Interviewer: A tryptophan sits in a helix of our target, a helix-turn-helix transcriptional regulator from Neisseriaceae, and a nanobody is modelled against it.

The target sequence is MKINEKIKWIRERSGLSQEGMAEKLGLATSTYSKMEQGRINISLQRLEKIASILGMNTVDLLENGGHLVCLVSENNSSNYYGVSAELSAELERYKLMLQHKDELIEKQRELLEQQKRELAALNEIIALMKGRSS

The starting nanobody, numbered sequentially rather than by an antibody scheme, is EVQLQASGGGLVQAGGSLRLSCAASRSIFGIIGRGWYRQAPGKQRELVASISNNGDTNYPDSVKGRFAISRDNAENTVYLQMNSLKPEDTAVYYCNTFTVRPREFWGQGTQVTVSS

Predicted complex (target, then binder):
């Protein structure tokens, strides 16, 4: 998913209008709308502010499956052009590792829940045995 | 697989209150925010409350001041307090969680009926 599409997807689910985003960024609504459409590039400075408004890390917005975020340099704007193919590949590897660890955690949770049910059943049997032998 | 279970719906008189809850079956990684939506018969599903990971909330004008979203991250639960209910609030209410991947998880829904 491209970064502009990701921003739109998150904004919509956060209940924020394009007008509201533009106001918080100090931009015209049309300028912000063009950013979401991918018609103008988003500077790193603006991307950091967008992430803050959306309540997330800038790095989470930059995770594009190995794609570089290319921002056209403007007068005082900064570019996030420096993300190399090597850095992008490393970020993708970390994403896959996190996915694997999440899957492992879920498996361990399921086993723990199974063990809890087994313990509850054994405790119930022990309680029945105590009631009969006393 | 993550399941969201919404509860707390029911029949209530106009002007009354309900509190909906939505519990996740397990922790979800990468949460950006959570929300409540509603859908009346023949209408499109609409957002009625959102809460971001940093605690910021958003509401449409139709429910602002009457509805309040909150969360309990330790219990993987999000709540919707609905006050001053109107017959127009009658709908099936759905909870939602959305993540950085991006991915969305939805609850099954709970019916809220507000009688006049």
């Amino acid at each position: 998913m491209k970064i502009n599409e990701k921003i739109k997807w998150i904004r919509e689910r956060s209940g924020l209008s394009q007008e509201g985003m533009a106001e918080k960024l100090g931009l015209a609504t049309s300028t912000y709308s063009k950013m979401e459409q991918g018609r103008i590039n988003i500077s790193l400075q603006r991307l950091e502010k967008i992430a803050s408004i959306l309540g997330m890390n800038t790095v989470d917005l930059l995770e594009n499956g190995g794609h570089l975020v290319c921002l056209v340099s403007e007068n005082n704007s900064s570019n996030y052009y420096g993300v190399s193919a090597e850095l992008s590949a490393e970020l993708e590897r970390y994403k896959l590792m996190l996915q694997h660890k999440d899957e492992l955690i879920e498996k361990q949770r399921e086993l723990l829940e199974q063990q809890k049910r087994e313990l509850a059943a054994l405790n119930e049997i022990i309680a029945l045995m105590k009631g009969r032998s006393s | 697989e993550v399941q969201l279970q919404a509860s707390g719906g029911g029949l209530v008189q106009a002007g009354g209150s309900l509190r909906l809850s939505c519990a996740a079956s397990r922790s979800i990684f990468g949460i950006i925010g959570r929300g409540w939506y509603r859908q009346a018969p023949g209408k499109q599903r609409e957002l009625v409350a959102s809460i971001s990971n940093n605690g910021d909330t958003n509401y449409p004008d139709s429910v602002k001041g009457r509805f309040a979203i909150s969360r309990d991250n330790a219990e993987n639960t999000v709540y919707l307090q609905m006050n001053s209910l109107k017959p127009e609030d009658t709908a099936v209410y759905y909870c939602n969680t959305f993540t950085v991947r991006p991915r969305e998880f939805w609850g099954q829904g709970t019916q809220v009926t507000v009688s006049s």

How do we judge replacements?

Designer: Each design is compared with the current lead, initially this nanobody. All structures and effects of replacements are computed predictions, not measurements. The tryptophan is the target's W9, which the nanobody's CDR3 loop covers along with nearby R13.

Interviewer: Take F29I, S50P, F98Y and E104A together. The binder's F29 touches target D102, S50 hydrogen-bonds to the backbone of target S14, and F98 and E104 rest against W9 and R13.

Designer: The combination is predicted to be very damaging, leaving no reliable binding arrangement. Proline lacks serine's hydroxyl and alanine cannot pair with arginine, but no single replacement can be blamed.

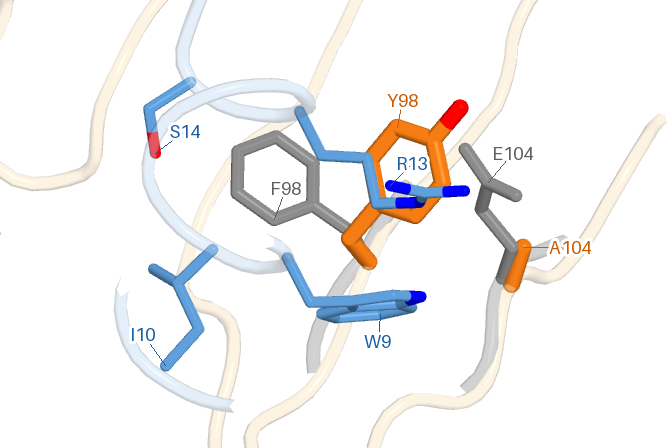
F98Y and E104A near target W9, I10, R13 and S14, with old side chains gray, new ones orange and target residues blue. Each close-up shows one of several predicted models, with close polar atoms joined by dashes; some don't hold up in repeat predictions, and the text doesn't count them.

Interviewer: What about R26L, S52Y, R103G and E104D? Binder R26 forms a salt bridge with target E106, as E104 does with R13, while S52 and R103 only graze target L54 and W9.

Designer: The predicted effect is strongly negative, and the binder's placement becomes uncertain. Leucine removes a charge and aspartate shortens an acid's reach, so either salt bridge might suffer, though the cause is unresolved.

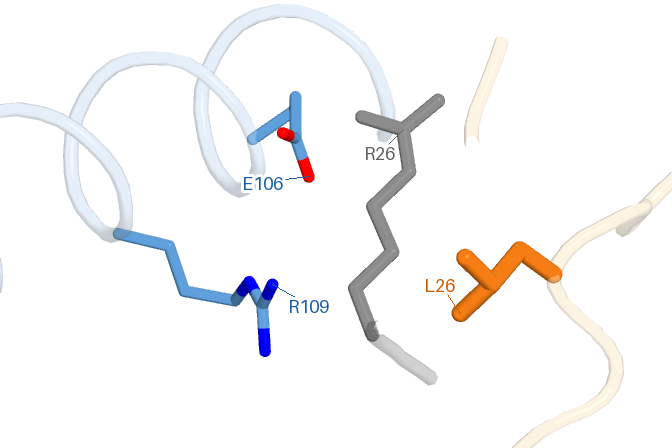
R26L laid onto the earlier pose, beside target E106 and R109.

Interviewer: And E104I alone, replacing the glutamate that lies against target W9 and pairs with R13?

Designer: It is predicted to impair binding severely, with no dependable pose. Isoleucine could in principle pack against tryptophan, but offers arginine no opposite charge. The position probably needs a side chain that does both.

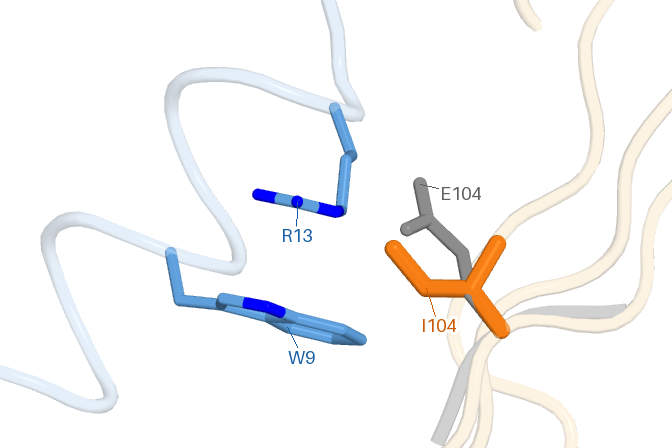
E104I laid onto the earlier pose, beside target W9 and R13.

Interviewer: Suppose E104V comes with N54D, where the binder's asparagine touches target G55.

Designer: That is predicted to be highly deleterious, and again the complex is poorly defined. Valine gives up the same charge as isoleucine, which could be explanation enough. We learn little about N54D.

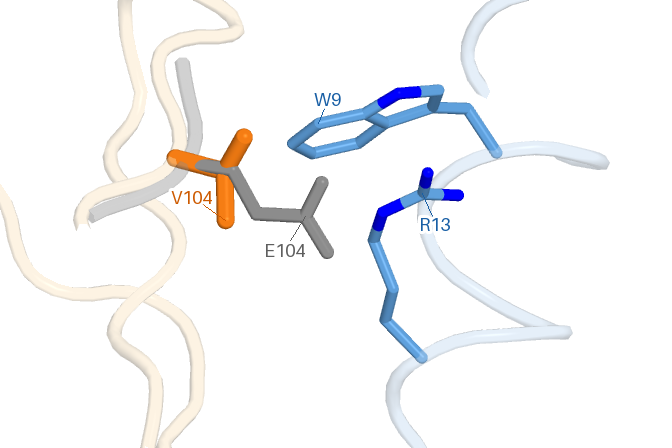
E104V laid onto the earlier pose, beside target W9 and R13.

Interviewer: In CDR2, consider S50K, S52Q, N53G and N58Y. Binder S50 and N58 both hydrogen-bond to the target's S14 backbone, while S52 and N53 brush L54 and G55.

Designer: These are predicted to be very harmful together, and no convincing pose emerges. Lysine and tyrosine may crowd a place where small polar groups approach the target backbone, but their effects can't be separated from the others.

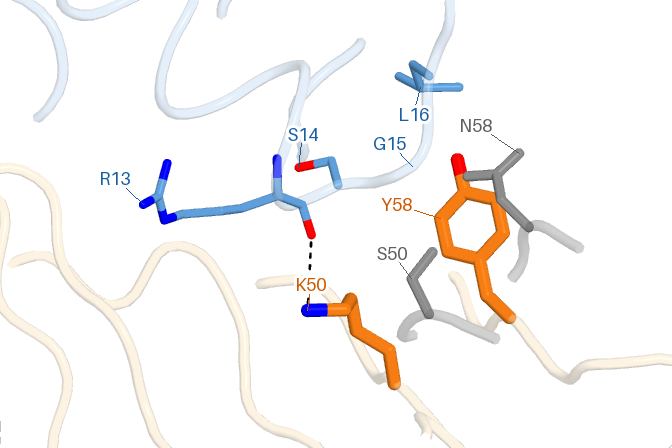
S50K and N58Y near target R13, S14, G15 and L16.

Interviewer: What does S52L do by itself? That serine hardly reaches target L54.

Designer: It is predicted to improve binding greatly, and this design becomes the current lead. The leucine packs against target S14 and L54, probably filling space that serine leaves open with a nonpolar group suited to a neighboring leucine. Peripheral contacts differ in this model too: binder F29 loses steady contact, R26 pairs with target E110, and R101 with target D102.

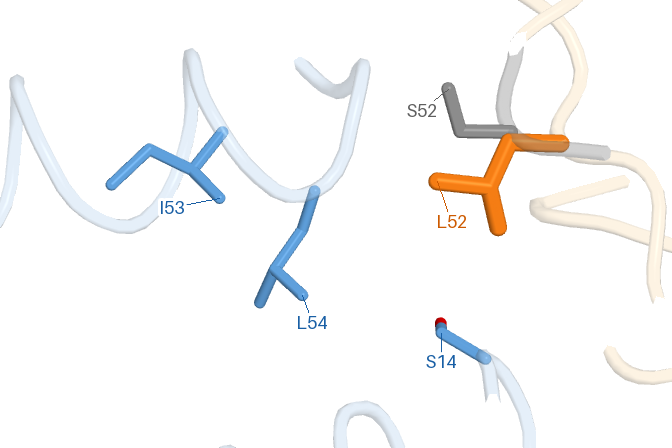
S52L near target S14, I53 and L54.

Interviewer: Onto that, add R26I, I32T, R101T and R103N. Both R26 and R101 have those salt bridges, I32 lies against target I10 and M56, and R103 skims W9.

Designer: The predicted effect is negative. Both salt bridges disappear, and T32 keeps M56 but not I10, although binder V100 gains contact with M56. Lost charge pairing or a polar threonine in a greasy spot could be responsible.

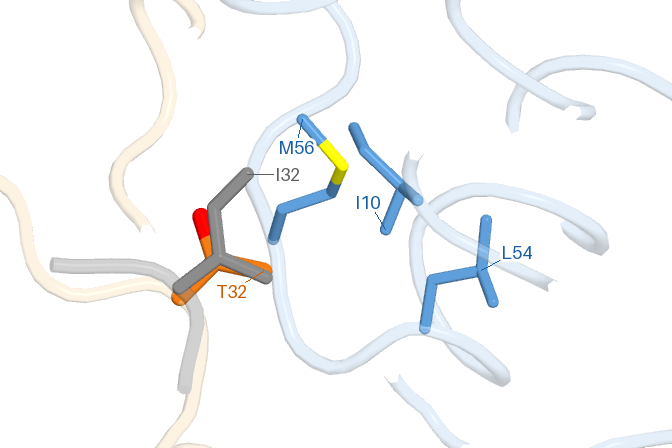
I32T near target I10, L54 and M56.

Interviewer: How about I32P, N54P, T99A and P102A? Binder I32 contacts target I10 and M56, N54 meets G55, T99 grazes W9, and P102 sits against M1 and W9.

Designer: This set is predicted to be severely damaging, with no trustworthy placement of the binder. Adding prolines to CDR1 and CDR2 while removing one from CDR3 may reshape the loops, though that is only an inference.

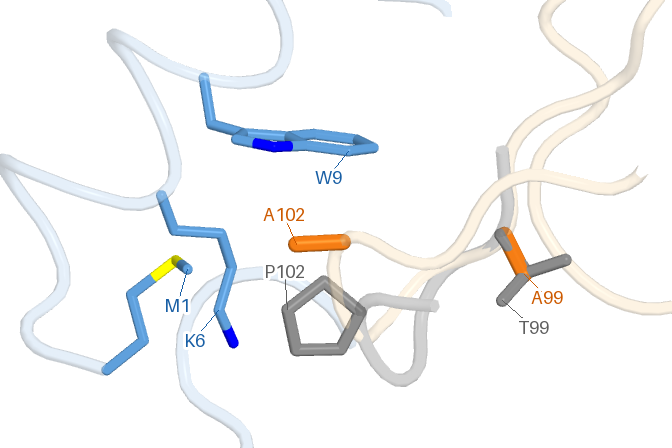
P102A and T99A near target M1, K6 and W9.

Interviewer: Take F98D alone, where the binder's ring packs against target W9 and R13.

Designer: It is predicted to be strongly deleterious, and the pose becomes unreliable. An acid near arginine sounds attractive, but aspartate loses the broad nonpolar surface and may be costly to bury beside tryptophan.

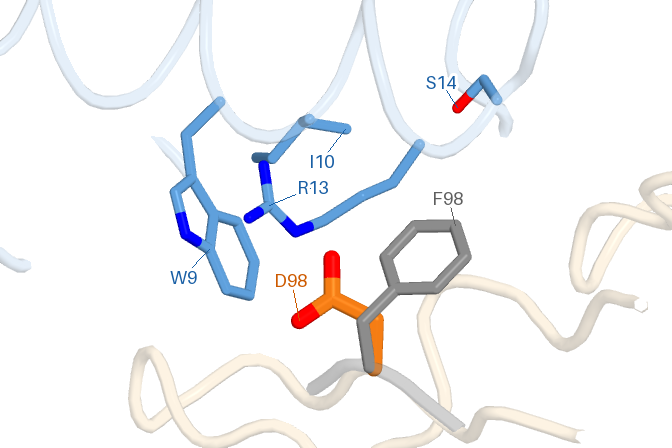
F98D laid onto the earlier pose, near target W9, I10, R13 and S14.

Interviewer: And F98A with S27D, P102W and R103I? Besides that ring's contacts, P102 touches target M1 and W9, R103 brushes W9, and S27 has no stable partner.

Designer: The design is predicted to be harmful. The binder's W102 spreads across target M1, K6, W9 and M56, but the pose shifts. Binder A98 and E104 no longer pack against R13, and V100 loses its backbone hydrogen bond to K6. New bulk in one place apparently fails to compensate for losses elsewhere.

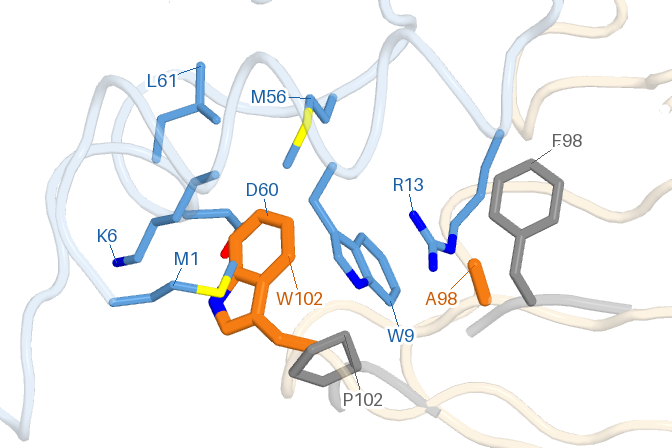
P102W and F98A near target M1, K6, W9, R13, M56, D60 and L61.

Interviewer: What of N58Q? In the current lead, this asparagine bonds to the target's S14 backbone and touches G15 and L16.

Designer: It is predicted to be neutral, so the current lead stays. Glutamine keeps the G15 and L16 contacts without the hydrogen bond, suggesting that this bond is dispensable.

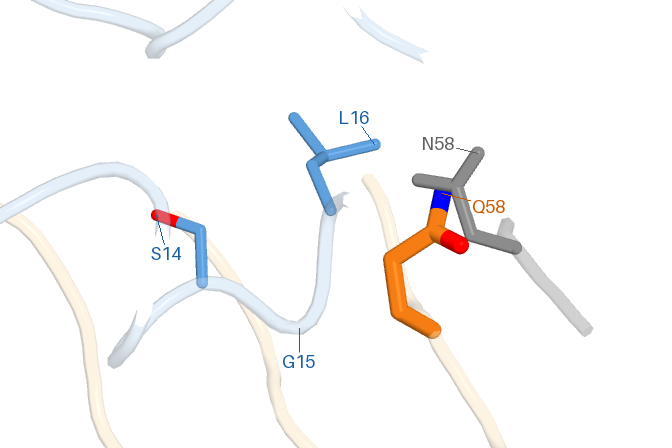
N58Q near target S14, G15 and L16.

Interviewer: Consider F29R and I32R. Binder F29 has no lasting contact now, and I32 rests on target I10 and M56.

Designer: The pair is predicted to impair binding. R32 keeps M56 and hydrogen-bonds to the target's G55 backbone, and binder R101 pairs with target E63. But binder L52 loses L54, N54 loses G55, and N58 loses L16. The long arginine at 32 may disturb CDR2, although F29R isn't tested separately.

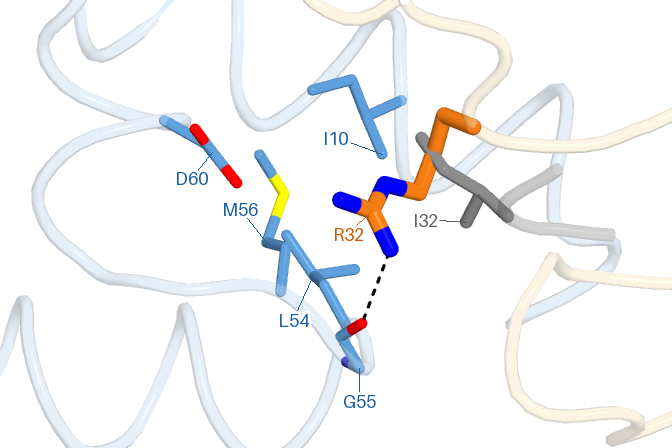
I32R near target I10, L54, G55, M56 and D60.

Interviewer: What happens with S50N, replacing the serine that touches target S14 and bonds to its backbone?

Designer: The predicted effect is sharply negative. Asparagine still touches S14 but bonds to the target's R13 backbone instead, and binder N58 loses contact with G15. The larger side chain may fit poorly so near the backbone.

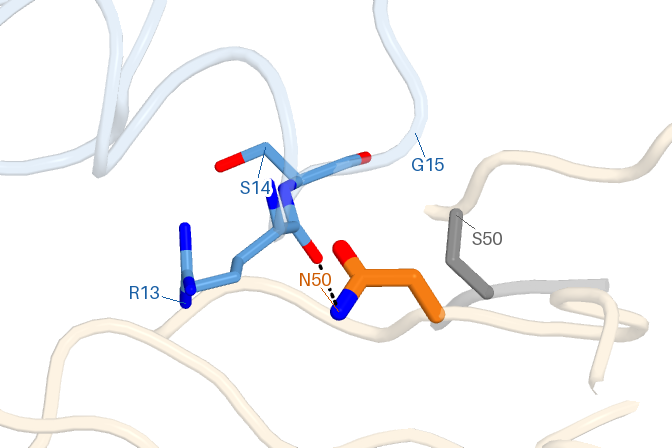
S50N near target R13, S14 and G15.

Interviewer: And the same replacement of that S14-bonded serine alongside I28R, at a binder position with no steady partner?

Designer: This too is predicted to be very harmful. R28 finds no partner, while N50 bonds to the backbones of both R13 and S14. Since the S14 bond survives, its loss can't explain both results. Size seems likelier, though the contacts don't establish that.

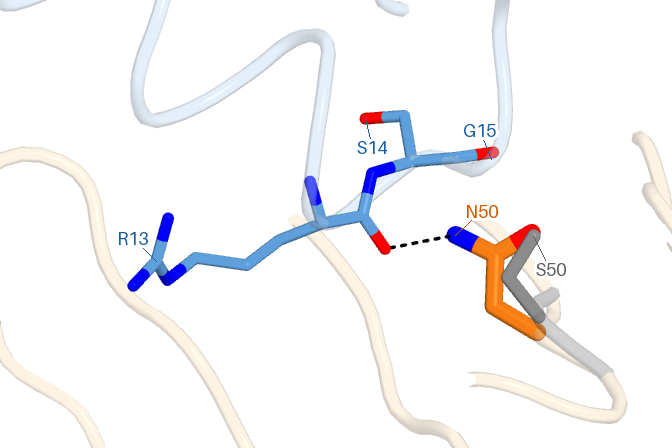
S50N near target R13, S14 and G15, with the old binder laid onto the new pose.

Interviewer: What about I28V with V100Y? Binder I28 makes no regular contact, while V100 touches target D60 and bonds through its backbone to K6.

Designer: They are predicted to be beneficial, and both enter the current lead. Y100 keeps those contacts and extends to target E63, which binder R101 also pairs with. V28 stays off the interface, so tyrosine's longer reach is the likelier explanation, though it isn't isolated.

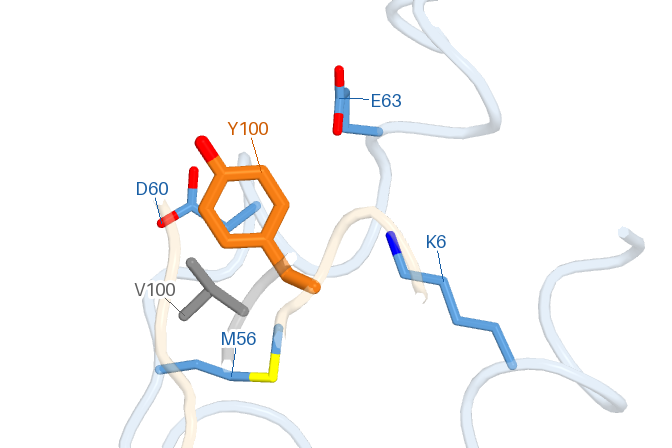
V100Y near target K6, M56, D60 and E63.

Interviewer: From there, take I31A, I32V, Y100K and P102V. Binder I31 has no steady contact, I32 meets target I10 and M56, Y100 meets K6, D60 and E63, and P102 meets M1 and W9.

Designer: The combination is predicted to be advantageous and becomes the current lead. K100 keeps the backbone bond to K6 and forms salt bridges with D60 and E63, a natural match for a long, positive side chain. V102 adds packing against K6, while V32 retains only M56, so touching I10 appears optional. The replacements share the credit.

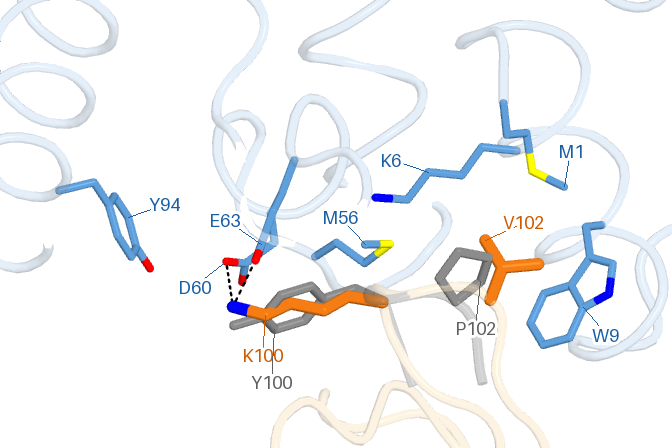
Y100K and P102V near target M1, K6, W9, M56, D60, E63 and Y94.

Interviewer: Which design is best overall?

Designer: That one, carrying I28V, I31A, I32V, S52L, V100K and P102V relative to the start. Its interface is confidently modelled, and it is predicted to bind far better than the starting nanobody.

Its sequence is EVQLQASGGGLVQAGGSLRLSCAASRSVFGAVGRGWYRQAPGKQRELVASILNNGDTNYPDSVKGRFAISRDNAENTVYLQMNSLKPEDTAVYYCNTFTKRVREFWGQGTQVTVSS

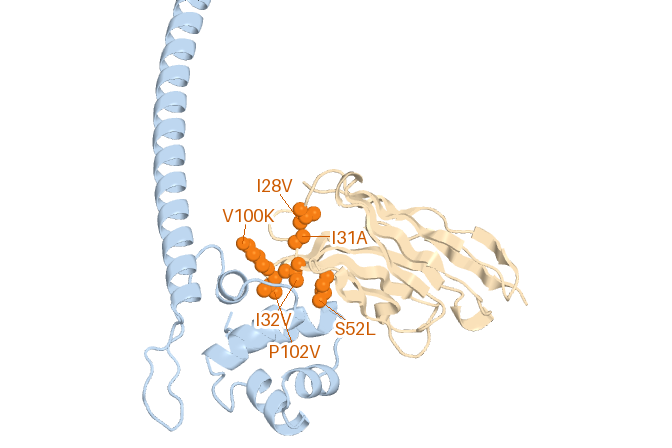
The whole final complex, with the target pale blue, the binder pale orange and side chains that differ from the start as orange spheres.

Interviewer: So what does this target want from a binder?

Designer: Against target W9 and R13, the predictions favor phenylalanine at binder position 98 and glutamate at 104, combining packing with charge pairing. They favor a small serine at 50 against the target's S14 backbone, and leucine at 52 against S14 and L54, the clearest single gain. With less certainty, they favor positive side chains at 100 and 101 facing the acidic patch of D60 and E63, and modest nonpolar ones at 32 by M56 and at 102 by M1, K6 and W9. Position 58 accepts either asparagine or glutamine.

They argue against an acid at 98, a nonpolar residue at 104, enlarging 50 and, more tentatively, arginine at 32. An extra hydrogen bond or wider contact is not favored when the surrounding packing is lost with it.